# Designing an antibody against the TPTE2 C2 domain

Our target is the C2 tensin-type domain of human TPTE2, a phosphatidylinositol 3,4,5-trisphosphate 3-phosphatase.

Target sequence: RRILFIKRFIIYSIRGDVCDLKVQVVMEKKVVFSSTSLGNCSILHDIETDKILINVYDGPPLYDDVKVQFFSSNLPKYYDNCPFFFWFNTSFIQNNRLCLPRNELDNPHKQKAWKIYPPEFAVEILFGEK

Starting antibody Fv, numbered sequentially along each chain: VH: QVQLQESGPGLVKPSETLSLTCTVSGFSISDSPSHWVRQAPGKGLEWLGVIIAGVITHYNTPFTSRLTISVDTSKNQFSLKLSSVTAADTAVYYCARYYRRVIAHWGQGTLVTVSS VL: EIVLTQSPDFQSVTPKEKVTITCRASQSVSDYLHWYQQKPDQSPKLLIKHASELASGIPSRFSGSGSGTDFTLTINSLEAEDAATYYCQQSFYESRTFGQGTKLEIK

Backbone model:
């Protein structure tokens, strides 16, 4: 069992109509981190480079199977506020970095989700071991 | 001021590897996806591929077995290698920057001729 | 592969006329369709992004419309400097494609 801590999320090539993007981390069917809780993180929307940077403060220890899910209230109702999510296992993380392109994300809307994020869209997580 | 400049040999022999470098200034290559596009003489534009976050690559289908795009963030450069070239690979090669969700900034282009 | 078919391939036009160029995608590309201008011996220049948004520094005589599979670039009151080849480009799928190009010449 490898224990990791999320230090930063980086969202690349974000479309402007998802500017209120929020993240939850789920482990053992419980939300163990939410970007909406006060003091958990800082969020920077870098308009020049179309990136969102989420710096996580004192994140929980993560192990085994972890779900990361993203939400936005500015989406058409068809998306049920959840444009995409994904799973990872901490034992398979190499170089303390996970980087997933658009086509490796899970989403309930398949190719229709691509209307809100381009093929250059990616999600990156930087980990620490403490 | 954003600038992209292609560099590399202008002549490559058939069956060898075409190798080009794009040097950028005015932005960090880690901040934007980087694209390569080519144009054979008298022909249209052909997208080759992109590198995202320094590690995610997408290549145009005909090139998936021959094309490698990579970055060197310490030099603010990204590169193209195309193996096993033929005369059909003779083209002007452009590097380009993805910016504000579109390919927006282009290099000057460099002609590479594949000939014996 | 998503094919973009432009029409016409070539057009000779008189200054101050309205010019319309079309781009048809073989499958829907949503609004992820962009237009580029390329003059002889020059790099392509972005004109229109996301079907209808005018790029920075581009004259207002250029406009774009459409979504899905059918797109149009319009040049209102053509100027001599608009003689160029025009390309549409889709960025909805991982493998991007360009149209074959439309060459405009001034009569």
């Amino acid at each position: 069992r490898r224990i990791l801590f999320i230090k930063r999320f980086i969202i690349y090539s974000i479309r402007g109509d998802v500017c209120d993007l929020k993240v939850q981390v789920v482990m053992e069917k419980k939300v163990v981190f939410s970007s909406t809780s006060l003091g958990n993180c800082s969020i920077l929307h870098d308009i020049e480079t179309d990136k969102i940077l989420i710096n996580v403060y004192d994140g929980p220890p993560l192990y085994d199977d972890v779900k990361v899910q993203f939400f936005s209230s500015n989406l058409p109702k068809y998306y049920d506020n959840c444009p995409f999510f994904f799973w990872f296992n901490t034992s398979f993380i190499q170089n303390n970095r996970l980087c997933l392109p658009r086509n490796e994300l899970d989403n309930p809307h398949k190719q229709k989700a691509w209307k809100i994020y381009p093929p250059e869209f990616a999600v990156e997580i930087l980990f620490g071991e403490k | 001021q954003v600038q992209l400049q292609e560099s590399g040999p202008g002549l490559v022999k058939p069956s060898e590897t075409l190798s080009l470098t794009c040097t950028v200034s005015g932005f960090s290559i880690s901040d934007s996806p980087s694209h390569w596009v080519r144009q054979a003489p008298g022909k249209g534009l052909e997208w080759l591929g992109v590198i995202i976050a320094g590690v995610i690559t997408h290549y145009n289908t005909p090139f998936t077995s021959r094309l490698t795009i990579s970055v060197d963030t310490s030099k603010n450069q990204f590169s193209l290698k195309l193996s096993s070239v033929t005369a059909a690979d003779t083209a002007v090669y452009y590097c380009a920057r993805y910016y504000r969700r579109v390919i927006a900034h282009w290099g000057q282009g460099t002609l590479v001729t594949v000939s014996s | 592969e998503i094919v973009l078919t432009q029409s016409p391939d070539f057009q000779s036009v008189t200054p101050k006329e309205k010019v319309t160029i079309t781009c048809r995608a073989s499958q829907s590309v949503s609004d992820y369709l962009h237009w580029y201008q390329q003059k002889p011996d020059q790099s392509p220049k972005l004109l229109i992004k996301h079907a209808s948004e005018l790029a920075s520094g581009i004259p207002s005589r250029f406009s774009g419309s459409g979504s899905g599979t059918d797109f149009t670039l319009t040049i209102n009151s053509l100027e001599a400097e608009d003689a160029a080849t025009y390309y549409c480009q889709q960025s909805f799928y991982e493998s991007r494609t360009f149209g074959q190009g439309t060459k405009l010449e001034i009569k």

Every structure here is a computer model, and every effect on binding is predicted by scoring it, not measured.

## Step 1: light-chain S91I + E94T

We begin in CDR-L3, where Ser91 grazes target Pro119, while Glu94 rests against that proline and forms a salt bridge with target Arg102.

The pair is predicted to impair binding, so we keep the starting design. Ile91 gains no contact, and Thr94 only brushes target Arg102, Asn103 and Pro119. Threonine probably lacks the reach and charge to replace glutamate.

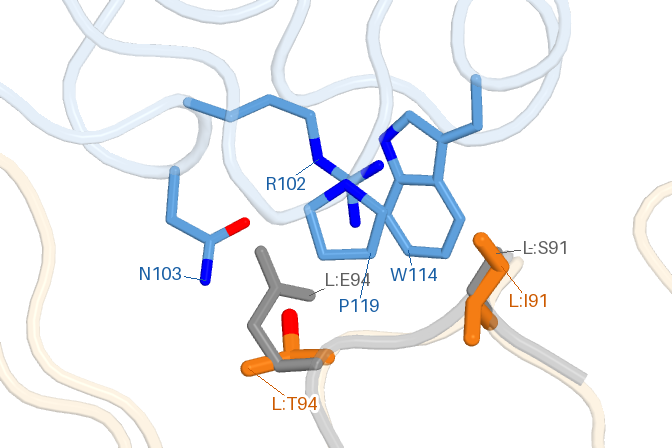
Light-chain S91I + E94T near target Arg102, Asn103, Trp114 and Pro119, with old side chains gray, new ones orange and target residues blue. Dashes in these pictures mark polar contacts in a single prediction; the text counts only contacts that most of the models share.

## Step 2: heavy-chain D31F + H58R + Y98A

Now we change all three heavy-chain loops. Asp31 touches target Thr49 and pairs with Lys51, His58 skims target Pro101, Asn103 and Pro119, and Tyr98 leans on target Glu120.

Predicted affinity is far lower, and we discard the set. The antibody cannot be placed reliably, so contacts cannot tell us why.

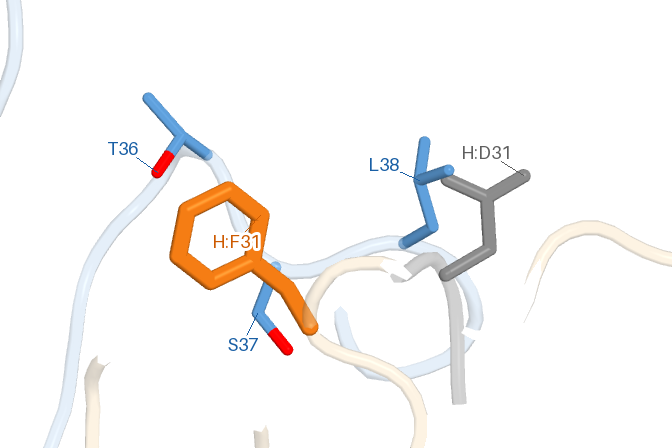
Heavy-chain D31F near target Thr36, Ser37 and Leu38, with the old binder overlaid on the new pose.

## Step 3: light-chain A55V

Ala55 lies in CDR-L2 and makes no lasting contact with the target.

This variant is superior by the score and becomes the running best. Val55 also stays off the target, and heavy-chain Arg101 loses its salt bridge to target Asp50. The contacts do not explain the gain.

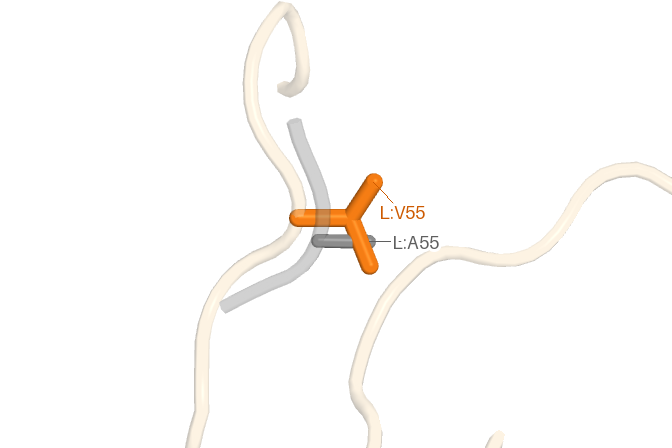
Light-chain A55V, with no target residue near enough to show.

## Step 4: heavy-chain H58L + light-chain F92Y

We return to His58, in CDR-H2, with its glancing contacts. Phe92, in CDR-L3, lies against target Trp114 and hydrogen-bonds through its backbone to target Arg102.

Predicted affinity is higher, and both substitutions carry forward. Leu58 settles onto target Pro119, while Tyr92 keeps the tryptophan contact and now bonds to the backbone of target Gln111. Light-chain Glu94 adds a hydrogen bond to target Asn103. Leucine plausibly suits the nonpolar proline ring, but we cannot divide the credit.

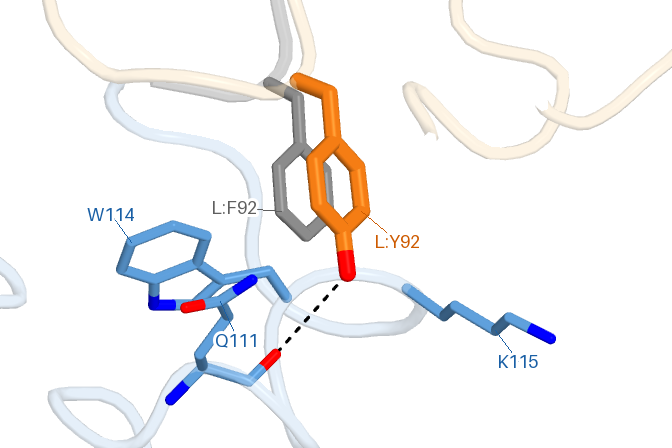
Light-chain F92Y beside target Gln111, Trp114 and Lys115.

## Step 5: heavy-chain I29V + light-chain S95D

Neither Ile29 in CDR-H1 nor Ser95 in CDR-L3 touches the target consistently.

The score is essentially unchanged, and the running best stands. The replacements make no steady contact either, which probably explains it. Nearby, hydrogen bonding to target Gln111 passes from light-chain Tyr92 to Tyr93.

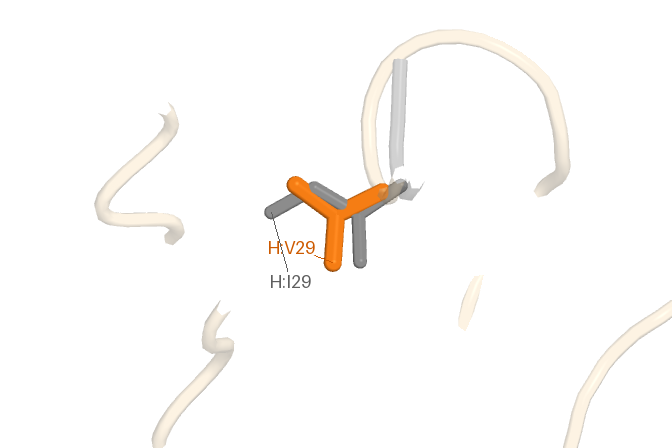
Heavy-chain I29V, with no target residue within drawing range.

## Step 6: light-chain S95D + R96Q

Here the Ser95 substitution comes with a change next door. Arg96 lies against target Pro119 and makes a salt bridge with target Glu120.

Predicted affinity is about the same, so neither is kept. Asp95 stays out of contact, while Gln96 hydrogen-bonds to Glu120. A neutral donor can apparently stand in for the positive charge.

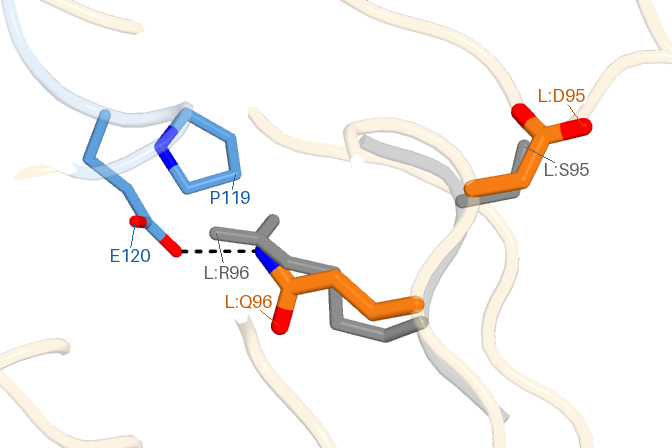
Light-chain S95D + R96Q with target Pro119 and Glu120.

## Step 7: light-chain R96I

We take the same arginine, with its contacts to target Pro119 and Glu120, and try isoleucine.

The result is far inferior by the score, and we drop it. Ile96 scarcely reaches Glu120, heavy-chain Leu58 leaves Pro119, and light-chain Tyr32 loses its packing against target Lys115. Compare glutamine: the likely difference is that isoleucine offers the carboxylate no hydrogen bond.

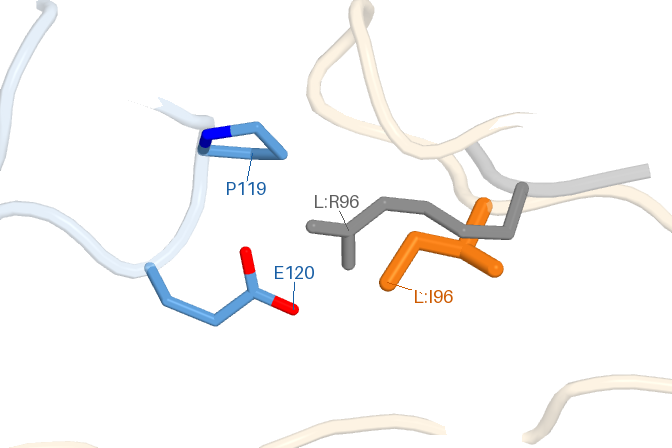
Light-chain R96I with target Pro119 and Glu120.

## Step 8: heavy-chain D31F + Y98A

These two return without H58R. Asp31 contacts target Thr49 and Lys51, and Tyr98 by now both touches and hydrogen-bonds to target Glu120.

The pair is predicted to impair binding severely and is set aside. Again there is no trustworthy placement. Removing a salt bridge and a large side chain together may cost too much, and H58R is not needed for such a loss.

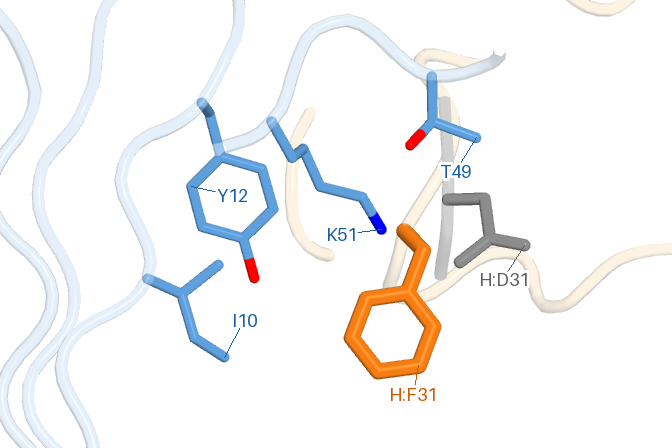
Heavy-chain D31F with target Ile10, Tyr12, Thr49 and Lys51.

## Step 9: heavy-chain S34L + heavy-chain R101G + light-chain R96Q

Ser34, in CDR-H1, has no stable target contact. Arg101, in CDR-H3, presses against target Arg15, putting two positive charges together. Arg96 still meets target Pro119 and Glu120.

Together these are predicted to improve binding, giving a new running best. Gly101 hydrogen-bonds through its backbone to target Asp50, and light-chain Asp31 gains a salt bridge with Arg15. Gln96 bonds to Glu120, while Leu34 stays off the target. Relief of charge repulsion is an attractive explanation, although R101G is not tested alone.

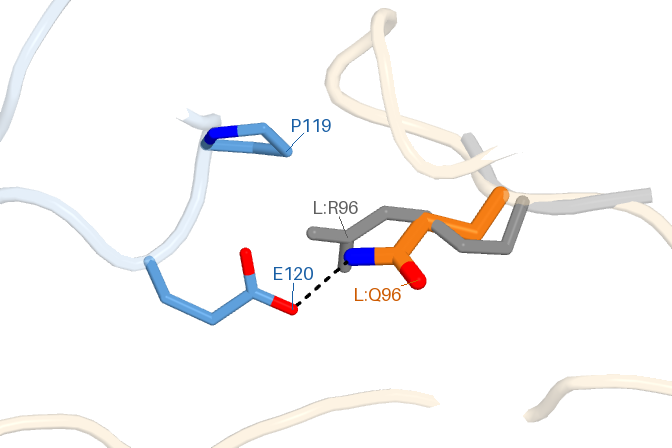
Light-chain R96Q beside target Pro119 and Glu120.

## Step 10: heavy-chain D31F + Y98I

In the running best, Asp31 pairs with target Lys51, and Tyr98 sits against target Ser13 and Glu120.

Predicted affinity is much lower, so we keep neither. Phe31 lies against target Thr49 and Lys51 but cannot form a salt bridge, and Ile98 retains only Glu120. Heavy-chain Tyr99 and Arg100 lose their side-chain bonds to target Glu48, though heavy-chain Arg97 gains one. D31F, common to three large losses, is our main suspect, but it always comes with a change at position 98.

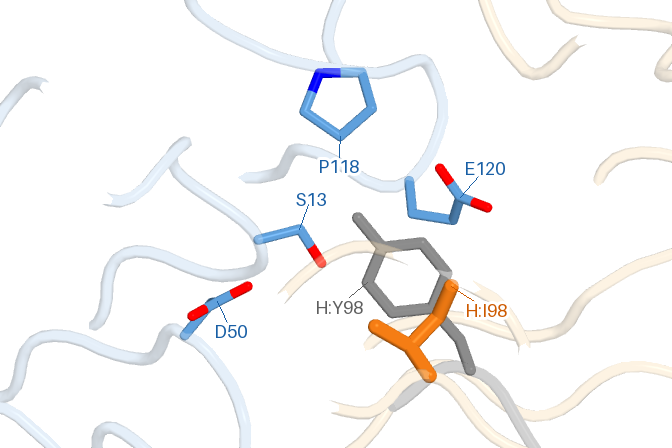
Heavy-chain Y98I among target Ser13, Asp50, Pro118 and Glu120.

## Step 11: light-chain Y92V

Tyr92 touches target Trp114, bonds to the backbone of target Gln111, and uses its own backbone to bond to target Arg102.

The designs are roughly level by the score, and tyrosine stays. Val92 keeps the backbone bond and rests on target Lys115. Light-chain Glu94 loses its salt bridge, but new contacts from light-chain Ser30 and Tyr32 may compensate.

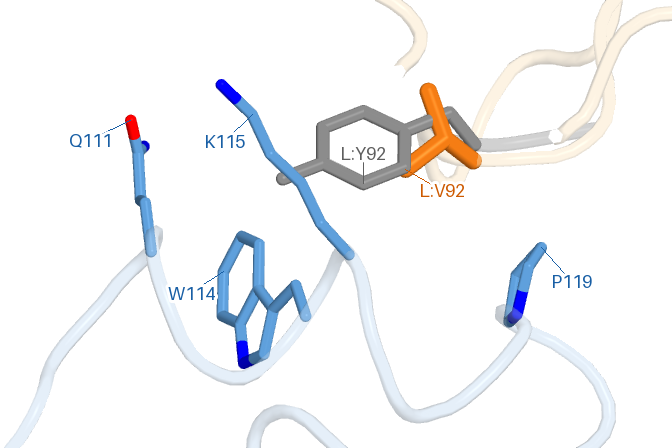
Light-chain Y92V near target Gln111, Trp114, Lys115 and Pro119.

## Step 12: heavy-chain Y99N + light-chain D31Y

Tyr99, in CDR-H3, lies against target Glu48 and hydrogen-bonds to it. Asp31, this time in CDR-L1, pairs with target Arg15.

This variant is inferior by the score and is not kept. Asn99 still bonds to Glu48 but loses the packing, and Tyr31 has no steady contact. Heavy-chain Arg100 and Gly101 also lose their backbone bonds to target Asp50. The missing salt bridge, a looser CDR-H3, or both could be responsible.

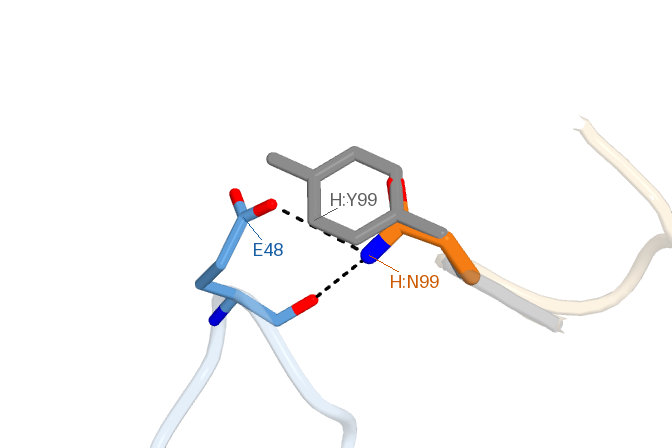
Heavy-chain Y99N beside target Glu48.

## Step 13: light-chain E94Q + Q96K

Back in CDR-L3, Glu94 forms a salt bridge with target Arg102, and Gln96 hydrogen-bonds to target Glu120.

Predicted affinity is lower, and the running best holds. Lys96 gains a salt bridge to Glu120, but heavy-chain His35 loses its hydrogen bond there. Gln94 gives up Arg102 and merely grazes target Pro119. The new charge pair apparently does not repay these losses.

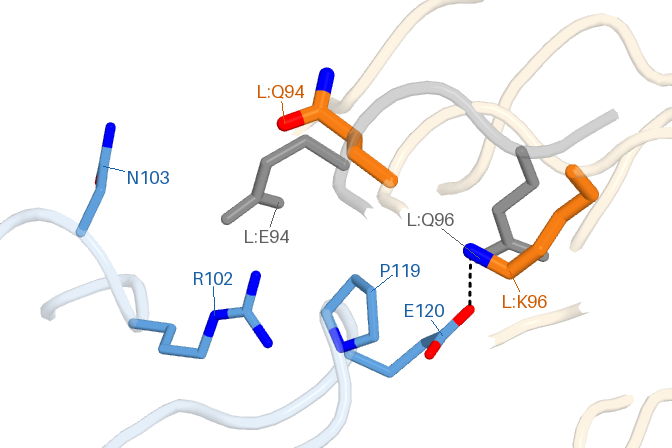
Light-chain E94Q + Q96K with target Arg102, Asn103, Pro119 and Glu120.

## Step 14: heavy-chain P33R + A53Y

Pro33, in CDR-H1, touches target Glu120. Ala53, in CDR-H2, sits against target Tyr12 and bonds through its backbone to target Arg97.

The substitutions are predicted to impair binding greatly, and we leave them behind. No reliable binding arrangement emerges. Perhaps these sites lack room for large side chains, but we have no contacts to confirm that.

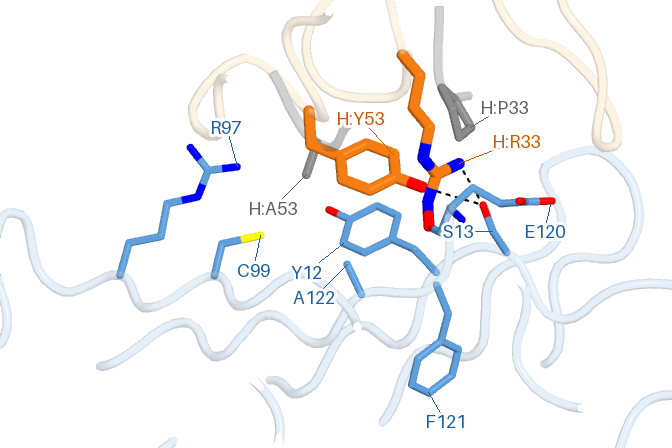
Heavy-chain P33R + A53Y with target residues including Tyr12, Arg97 and Glu120.

## Step 15: heavy-chain Y98L

Now Tyr98, which contacts target Ser13 and Glu120, changes alone.

Predicted affinity hardly moves, and we retain tyrosine. Leu98 keeps the Glu120 contact, so the aromatic ring seems dispensable. That adds to our suspicion of D31F, although alanine and isoleucine need not behave like leucine.

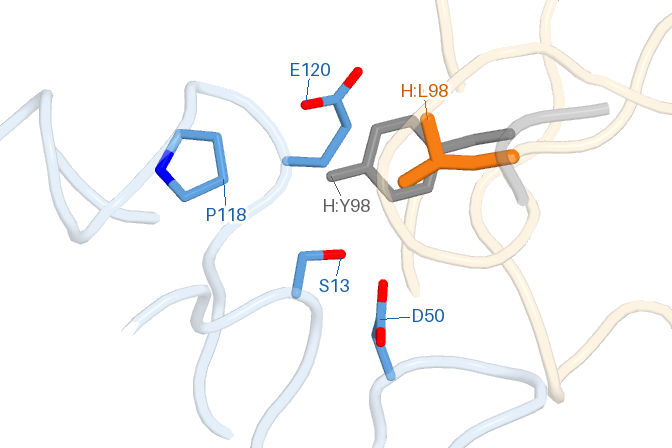
Heavy-chain Y98L among target Ser13, Asp50, Pro118 and Glu120.

## What this target wants from a binder

The overall best comes from step 9 and is far superior to the start by the score. It carries heavy-chain S34L + H58L + R101G and light-chain A55V + F92Y + R96Q, and its interface is modelled with confidence.

Final sequence: VH: QVQLQESGPGLVKPSETLSLTCTVSGFSISDSPLHWVRQAPGKGLEWLGVIIAGVITLYNTPFTSRLTISVDTSKNQFSLKLSSVTAADTAVYYCARYYRGVIAHWGQGTLVTVSS VL: EIVLTQSPDFQSVTPKEKVTITCRASQSVSDYLHWYQQKPDQSPKLLIKHASELVSGIPSRFSGSGSGTDFTLTINSLEAEDAATYYCQQSYYESQTFGQGTKLEIK

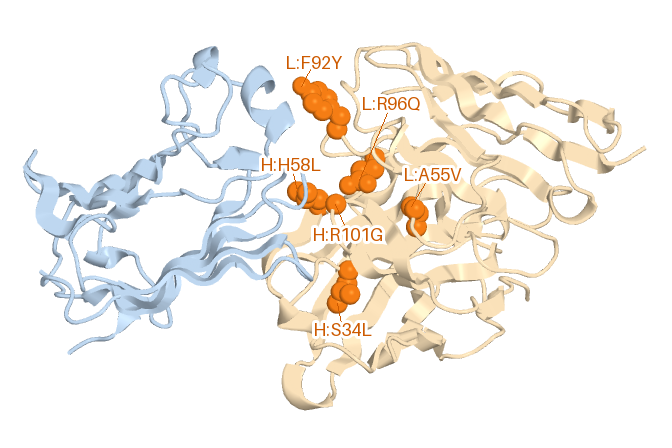
The final complex, with the target pale blue, the binder pale orange and side chains that differ from the start as orange spheres.

The predictions favor acidic partners for the target's positive charges: heavy-chain Asp31 for Lys51, light-chain Asp31 for Arg15, and light-chain Glu94 for Arg102. Every variant replacing one fares worse, though always alongside other substitutions.

Around target Glu120, they favor hydrogen-bond donors: heavy-chain His35, and glutamine or arginine at light-chain position 96. Heavy-chain Tyr99 and Arg100 hold target Glu48, and the best design has glycine at heavy-chain 101, its backbone bonded to target Asp50.

For packing, that design sets heavy-chain Leu58 on target Pro119, with heavy-chain Val55 and Ile56 around target Cys99. There is latitude for tyrosine or leucine at heavy-chain 98, and tyrosine or valine at light-chain 92.

The predictions argue most directly against nonpolar isoleucine at light-chain 96. More tentatively, they discourage a positive charge beside target Arg15, phenylalanine at heavy-chain 31, and enlarging heavy-chain Pro33 and Ala53 together.